# Reading a minibinder interface on a putative molybdenum carrier, mutation by mutation

## The site and the starting design

The target is a protein from Catalinimonas alkaloidigena annotated as a putative molybdenum carrier; the sequence here may be one domain of it. The binder is an 86-residue minibinder. Everything below, structures and outcomes alike, comes from computation, and nobody has checked any of it at the bench.

Target sequence: MIMRIVSGGQTGVDRAALDAALAGGVPCGGWCPSGRAAEDGPIPERYPLQEMADGGYASRTKKNVRTSDATAILYFGELSGGTQLTVFFCIQERKPYKLIDGKEIPPERAAVLLAEFCREHAVQTFNVAGPRASTDARAYPYAYEVISAFLQHQPTAHPAICPGTPPGVV

Starting binder sequence: MVEISHFPGYLQVDVYDEDGNLIRSYRTDVYGNPRDYLITLKVIAAHTAKELGEDFTMEIRFPDGRVLTFKVVPLDDGKYKLIEIR

Predicted structure:
Amino acid sequence: MIMRIVSGGQTGVDRAALDAALAGGVPCGGWCPSGRAAEDGPIPERYPLQEMADGGYASRTKKNVRTSDATAILYFGELSGGTQLTVFFCIQERKPYKLIDGKEIPPERAAVLLAEFCREHAVQTFNVAGPRASTDARAYPYAYEVISAFLQHQPTAHPAICPGTPPGVV
Amino acid sequence: MVEISHFPGYLQVDVYDEDGNLIRSYRTDVYGNPRDYLITLKVIAAHTAKELGEDFTMEIRFPDGRVLTFKVVPLDDGKYKLIEIR
């Protein structure tokens, strides 16, 4: 049963995961760089992220891996940049991770695979990683659809399926 | 279909410098298909190539006891070339 979605708040996959959690009324958070850095400027305050006291993208990536039960890696054909670094940190920290190639796996199937993975590893705090928007235009829409569908498949820890729950509560 | 139960055990990857000293050692639980093994190995090779910038050896021990050895030649921008050594 997922209790919390985590990311670094970067554009693309990171941001989509947070947006999907907020829309579904699921707790979210994670560490972001000092100054709330992202490629589109400071991360908007509506995302409940903690700033690293002194650190950038690599530091907060490692912290998010380390402080989560497992990591979902959504990518498109090749691993590179920060996404590759995230996988490396998972290996280094001996944390479970699940690779989903968005070029091959449609979002609904990806959601089922992530649900099976989280059940197998008893995941409660789930880190989500993948490319930033500038690296792949598919990053945001694919991840949003995957994580939204994934959260709908979860046993209810929140009234996310309740029609009366307001989206985007501040 | 549960793919995470295909290969119980772990993949052990040891990295040696040009002098034969063990400089890195990784263990990853590999309950997945062989494709996930290859991606994991590529990630280790790419990260290590970028970090070291000089030739190194990777020795990979599979759960079934097979051992593969590669010489890794770093290239620019975290790329690398593999040369199998048995």

The site on the target has three parts. The first is a helix whose exposed face is mostly greasy: Leu85, Val87, Phe88 and Ile91, with Gln84 and Gln92 adding some polarity. Beside it lie strand residues Tyr75, Tyr97, Leu99 and Asp101, with Leu79 and Glu104 in nearby loops, so this part mixes nonpolar surface with negative charge. The third part is a second helix carrying Phe117, Glu120 and His121.

The starting binder meets this site mainly with its helix 2. There, Val43, Ile44 and His47 face the target's greasy helix, Ile39 touches the target's Leu99, Thr40 hydrogen-bonds to the target's Tyr97, and Arg35 forms salt bridges with the target's Asp101 and Glu104. From the binder's strand 2, Tyr26 covers the target's Phe88 and Ile91, while Arg27 sits near the target's Arg94, a pairing of like charges.

Each candidate below is built on the running best, which at the outset is this starting design.

## Helix 2 and the binder's first helix

The first candidate carries H47F, on helix 2. For the H47F variant, the predicted binding affinity holds about steady, so the running best stays as it is. His47 touches the target's Phe88; Phe47 keeps that contact and adds Gln84 and Leu85. Meanwhile the binder's Val43 loses its contact with Gln84. A larger aromatic ring suits this nonpolar patch, but the gain may simply be offset by that loss.

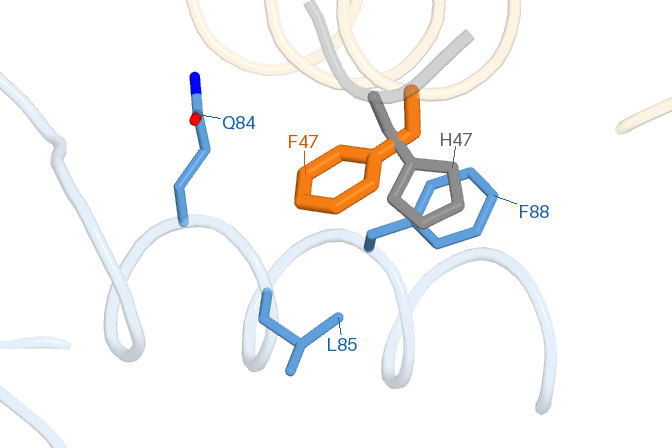
Close-up of H47F, with the old side chain in gray, the new one in orange and the target's Gln84, Leu85 and Phe88 in blue. Throughout, dashed lines are the polar contacts of just the one model drawn; some don't hold up in repeat predictions, and the text doesn't count them.

The next candidate carries two mutations on helix 2, I44F and A46N. Carrying I44F and A46N, the binder is predicted to attach to the target far less firmly, and neither is kept. Ile44 rests against the target's Ile91, and Ala46 makes only slight contact with Gln84. With the pair in place, the model no longer settles on a trustworthy placement, so there are no new contacts to interpret. The bulkier Phe44 may not fit, but this candidate cannot separate the two mutations.

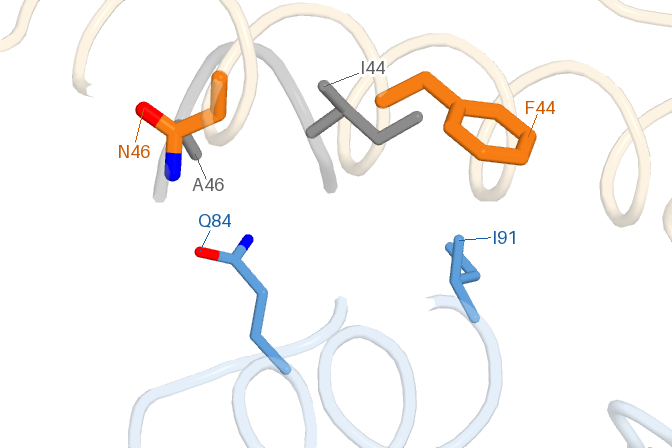
Close-up of I44F and A46N, with the target's Gln84 and Ile91 drawn.

Position 44 comes up again, alone, with I44E. With I44E in place, the binder is predicted to underperform the running best by a wide margin, so Ile44 remains. The isoleucine's contact with the target's Ile91 is nonpolar on both sides. Glutamate probably pays a price for bringing a charge there, and again the model finds no dependable placement.

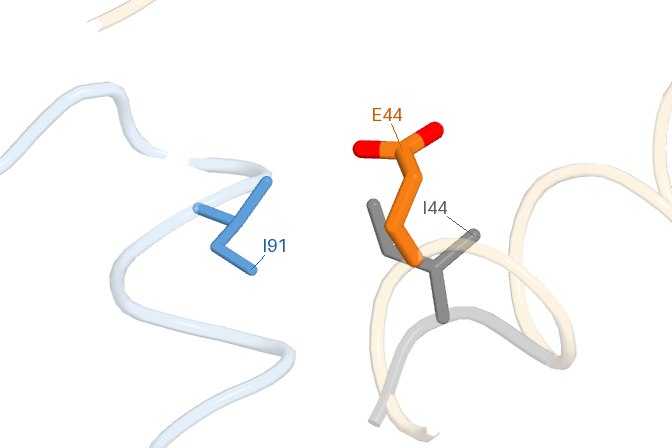
Close-up of I44E, with the target's Ile91 drawn.

E3L moves to the binder's first helix. Judged against the running best, E3L confers essentially no change in predicted binding to the target, and it is not carried forward. Neither Glu3 nor Leu3 has a lasting contact with the target. The binder's Thr28 picks up a contact with Ile91, yet the prediction stays level. A position this detached from the target plausibly has little direct say in binding.

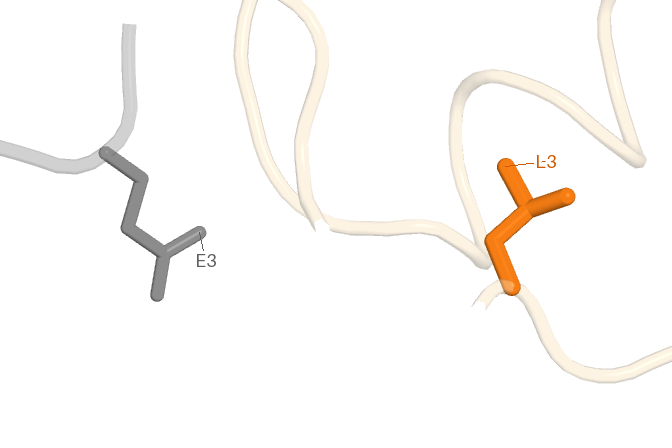
Close-up of E3L, with the old binder laid onto the new pose and no target residue close enough to be drawn.

V43I returns to helix 2. If V43I is tested, it should come out far behind the running best, going by the prediction; Val43 stays. This valine sits amid the target's Gln84, Val87, Phe88 and Ile91. Isoleucine is just as greasy and only slightly larger, so tight space is the likelier problem. That remains an inference, because the model offers no reliable placement to inspect.

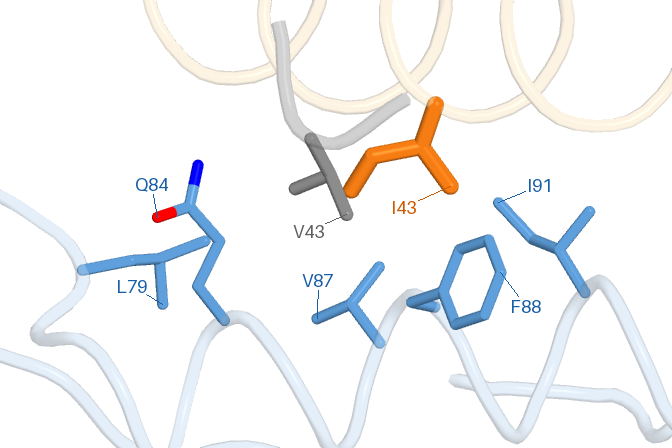
Close-up of V43I, with the target's Leu79, Gln84, Val87, Phe88 and Ile91 drawn.

I4N is another mutation in the first helix. For the I4N variant, the predicted strength of binding persists at about the same level, and the running best is unchanged. Ile4 does not reach the target with any consistency, and neither does Asn4. Swapping a greasy residue for a polar one matters little to the interface when the side chain is not part of it.

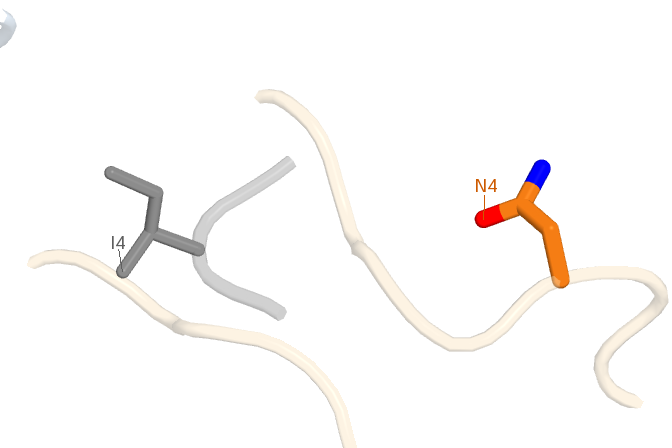
Close-up of I4N, with the old binder laid onto the new pose and no target residue close enough to be drawn.

## Strand 2, helix 2 and positions away from the target

Y26R falls on strand 2. For the Y26R variant, the predicted binding affinity declines, so Tyr26 is retained. The tyrosine lies against the target's Phe88 and Ile91. Arg26 gives up both and hydrogen-bonds to the backbone of Gln92 instead; the whole pose shifts, and the binder's Arg27 loses its contact with Arg94. One polar contact seems a poor exchange for an aromatic side chain on a greasy surface.

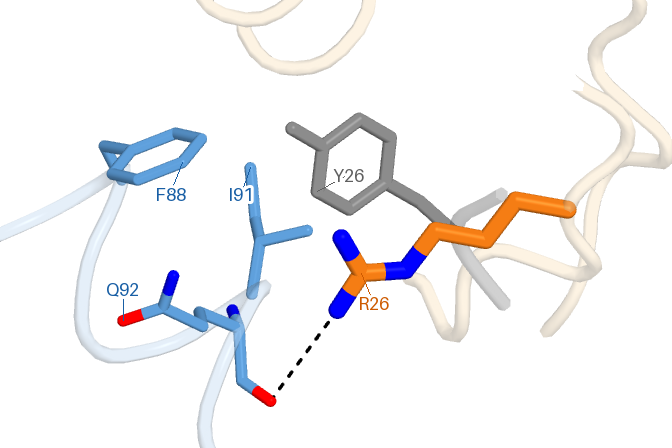
Close-up of Y26R, with the target's Phe88, Ile91 and Gln92 drawn.

H47M revisits position 47. Carrying H47M, the binder is predicted to attach to the target with about equal firmness, and the mutation is not adopted. His47 touches the target's Phe88; Met47 holds on to it and also reaches Gln84. As with phenylalanine here, a nonpolar side chain is accommodated, but a wider set of contacts does not by itself lift the prediction.

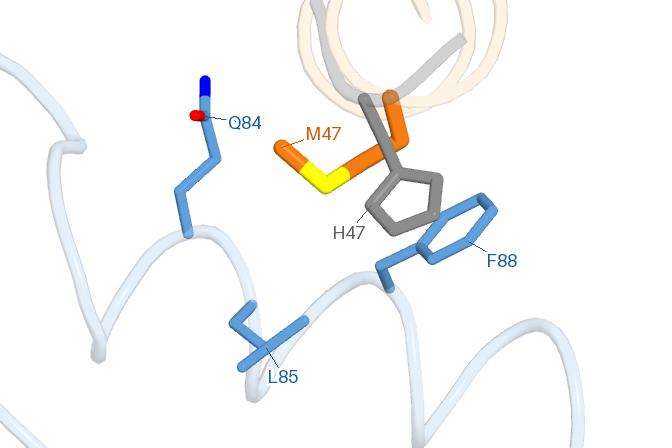
Close-up of H47M, with the target's Gln84, Leu85 and Phe88 drawn.

V43W puts the largest natural side chain at position 43. With V43W in place, the binder is predicted to fall far short of the running best, and Val43 stays. The valine's neighbors on the target, Gln84, Val87, Phe88 and Ile91, would have to make room for a much bulkier ring system. Size is the simplest explanation, and it agrees with the isoleucine result, though here too the model gives no placement worth reading in detail.

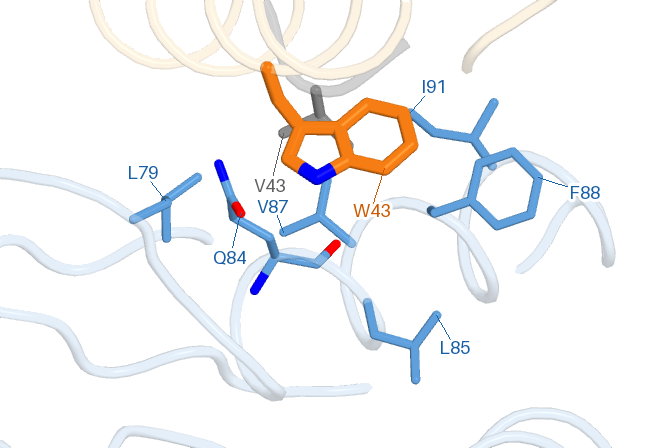
Close-up of V43W, with the target's Leu79, Gln84, Leu85, Val87, Phe88 and Ile91 drawn.

I4A trims the side chain at position 4. Judged against the running best, I4A confers practically no change in predicted binding to the target, and it is left out. Neither Ile4 nor Ala4 keeps a contact with the target. Elsewhere, the binder's Tyr31 gains a hydrogen bond to His121, but the prediction does not move with it. Like asparagine, alanine seems tolerated here because the position stands apart from the interface.

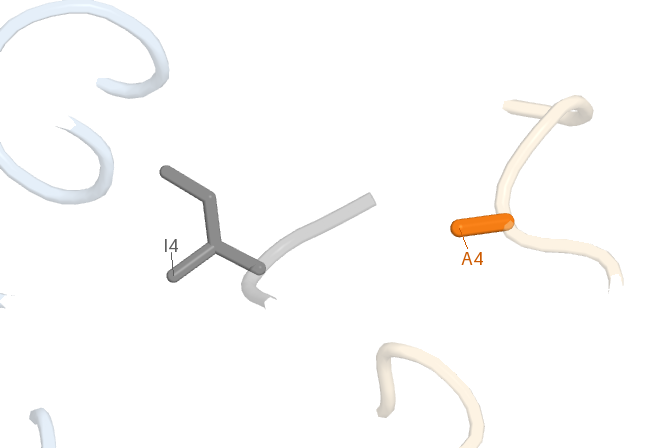
Close-up of I4A, with the old binder laid onto the new pose and no target residue close enough to be drawn.

The next candidate combines M1Y, in the loop at the start of the chain, with H47L on helix 2. If M1Y and H47L are tested together, they should come out behind the running best, according to the prediction, and neither is kept. Residue 1 has no stable contact with the target before or after, and Leu47 still touches Phe88 as His47 does. The contacts therefore do not explain the drop, and nothing here shows which mutation is responsible.

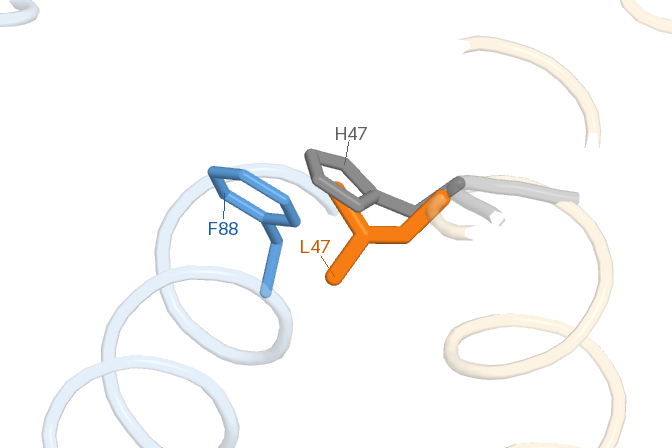
Close-up of H47L, with the old binder laid onto the new pose and the target's Phe88 drawn.

R61E reverses a charge on the binder's strand 3. For the R61E variant, the predicted strength of binding stays about where it is, and the mutation is not carried forward. Neither Arg61 nor Glu61 makes a steady contact with the target. Even a full charge reversal can be nearly neutral when the side chain is away from the interface.

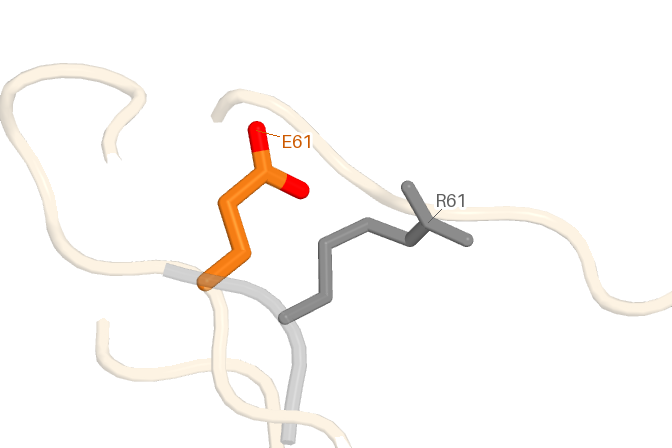
Close-up of R61E, with no target residue close enough to be drawn.

## The edge of strand 2 and the strand-facing end of helix 2

D29L sits on strand 2. For the D29L variant, the predicted binding affinity improves, and the mutation becomes part of the running best. Asp29 has no firm contact, while Leu29 just grazes the target's His121. Nearby, the binder's Tyr31 now touches Phe117 and hydrogen-bonds to His121. In return, Arg27 loses Arg94 and Thr40 loses Ile91. Replacing a charge with a nonpolar side chain may suit this edge better, with Tyr31's new contacts as a possible part of the gain.

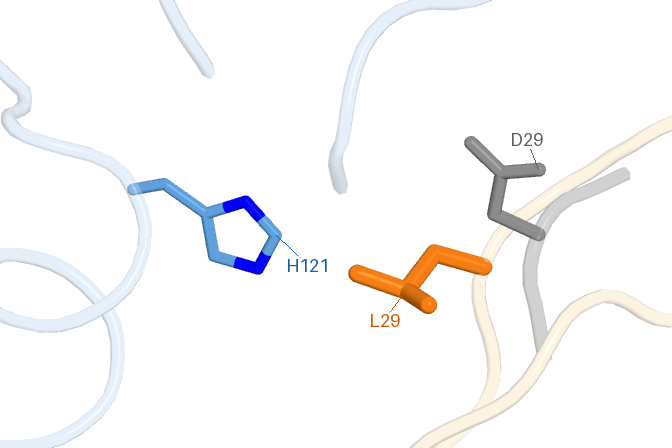
Close-up of D29L, with the target's His121 drawn.

R35K, on helix 2, is built on the D29L design. Carrying R35K, the binder is predicted to attach to the target more firmly, and Lys35 joins the running best. Arg35 hydrogen-bonds to the target's Tyr75 and forms salt bridges with Asp101 and Glu104. Lys35 keeps both salt bridges but drops the tyrosine contact. Keeping the positive charge fits these two acidic residues, yet the contacts do not show why lysine should do better than arginine.

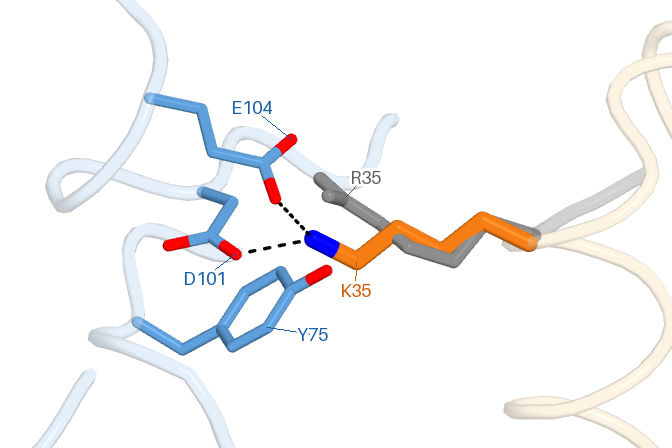
Close-up of R35K, with the target's Tyr75, Asp101 and Glu104 drawn.

T40L lies one turn or so further along helix 2. With T40L in place, the binder is predicted to roughly match the running best, so Thr40 remains. The threonine hydrogen-bonds to the target's Tyr97; the leucine makes a nonpolar contact with the same residue, while the binder's Ile39 loses Leu99. Tyrosine can accept either kind of partner, which may be why the two come out so close.

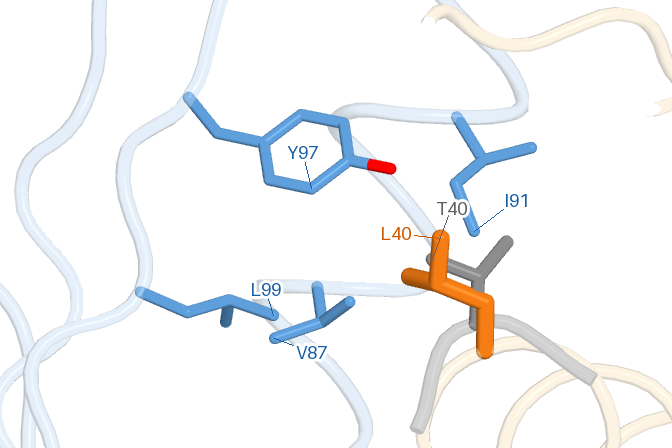
Close-up of T40L, with the target's Val87, Ile91, Tyr97 and Leu99 drawn.

I39Q changes the neighboring residue. Judged against the running best, I39Q confers diminished predicted binding to the target, and Ile39 stays. The isoleucine touches the target's Tyr75, Leu79 and Leu99. Gln39 keeps the first two, loses Leu99 and gains a hydrogen bond to the backbone of Gly77. A polar side chain is probably less at home in this largely nonpolar pocket, and the new hydrogen bond does not appear to compensate.

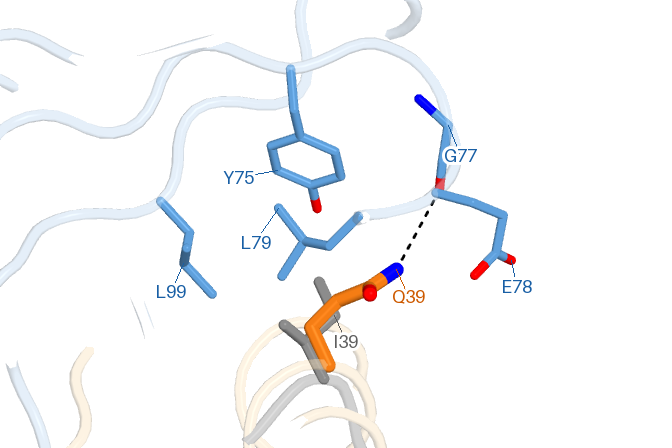
Close-up of I39Q, with the target's Tyr75, Gly77, Glu78, Leu79 and Leu99 drawn.

## The far end of helix 2 and the binder's last strand

The next candidate pairs A46K with H47F, both on helix 2. If A46K and H47F are tested together, they should come out ahead of the running best, on the model's reckoning, and both are carried forward. Ala46 makes only slight contact with the target's Gln84, whereas Lys46 hydrogen-bonds to it. Phe47 spreads from Phe88 onto Gln84 and Leu85, and the binder's Lys35 gains contact with Tyr75. H47F alone is about neutral in the starting design, which hints that the lysine or the combination matters, but A46K is never tried alone.

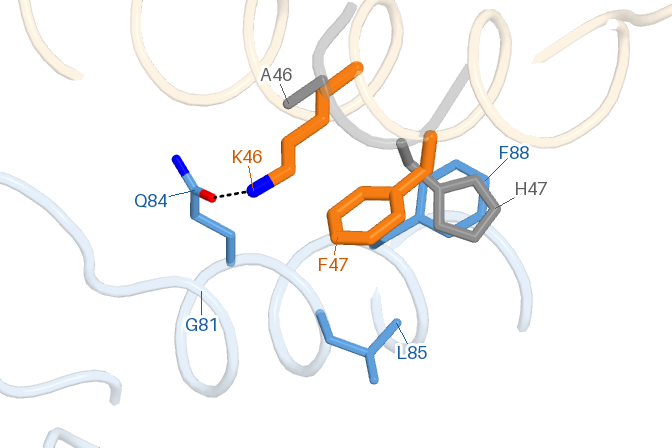
Close-up of H47F and A46K, with the target's Gly81, Gln84, Leu85 and Phe88 drawn.

E84F is on strand 5, near the end of the chain. For the E84F variant, the predicted strength of binding grows, and Phe84 enters the running best. Neither the glutamate nor the phenylalanine has a lasting contact with the target, so the interface offers no explanation. An indirect effect through the binder's own fold is possible, but the contacts do not show one.

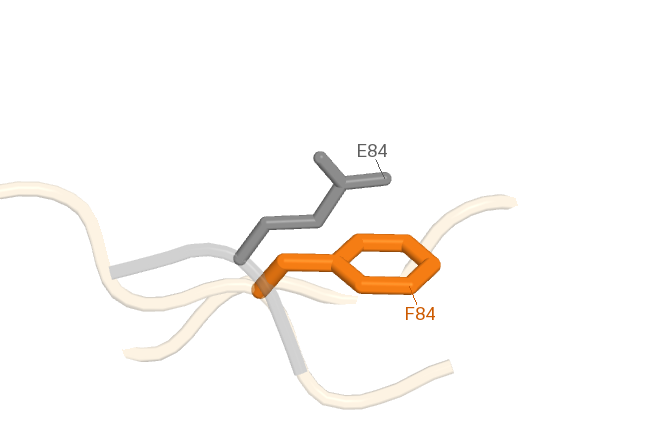
Close-up of E84F, with no target residue close enough to be drawn.

The overall best design therefore carries D29L, R35K, A46K, H47F and E84F, and its predicted binding is far better than that of the starting design.

Final binder sequence: MVEISHFPGYLQVDVYDEDGNLIRSYRTLVYGNPKDYLITLKVIAKFTAKELGEDFTMEIRFPDGRVLTFKVVPLDDGKYKLIFIR

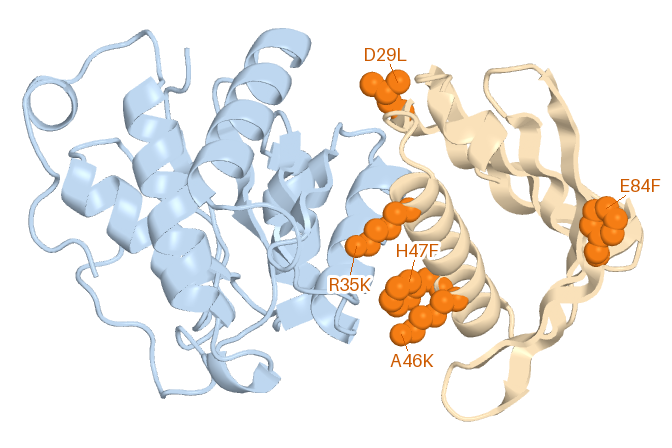
The whole final complex, with the target in pale blue, the binder in pale orange and the side chains that differ from the start shown as orange spheres.

## What this target wants from a binder

The predictions favor a helix that lays compact, nonpolar side chains on the target's Leu85, Val87, Phe88 and Ile91. Val43 is the most exacting position: both larger replacements, isoleucine and tryptophan, are predicted to be far worse. Ile44 should stay nonpolar, since glutamate alone does badly; phenylalanine also fails there, but only alongside A46N. Position 47 is more forgiving, with histidine, phenylalanine and methionine about level as single changes. Leucine is seen only with M1Y, so its own effect is unknown.

Around that core, an aromatic residue at 26 is favored over arginine, and isoleucine at 39 over glutamine. Position 40 takes either threonine or leucine against Tyr97. Position 35 calls for a positive charge facing Asp101 and Glu104, with lysine predicted to be better than arginine. Lys46, reaching Gln84, is promising in company with Phe47. At the edge, leucine at 29 is preferred to aspartate, with Tyr31 close to Phe117, Glu120 and His121.

What to avoid is extra bulk at 43, charge at 44, and trading greasy contacts for a single hydrogen bond at 26 or 39. Positions 3, 4 and 61, which lie off the interface, tolerate the changes tried. Distance is no guarantee of neutrality, though: phenylalanine at 84 is predicted to help without touching the target, for reasons the contacts leave open.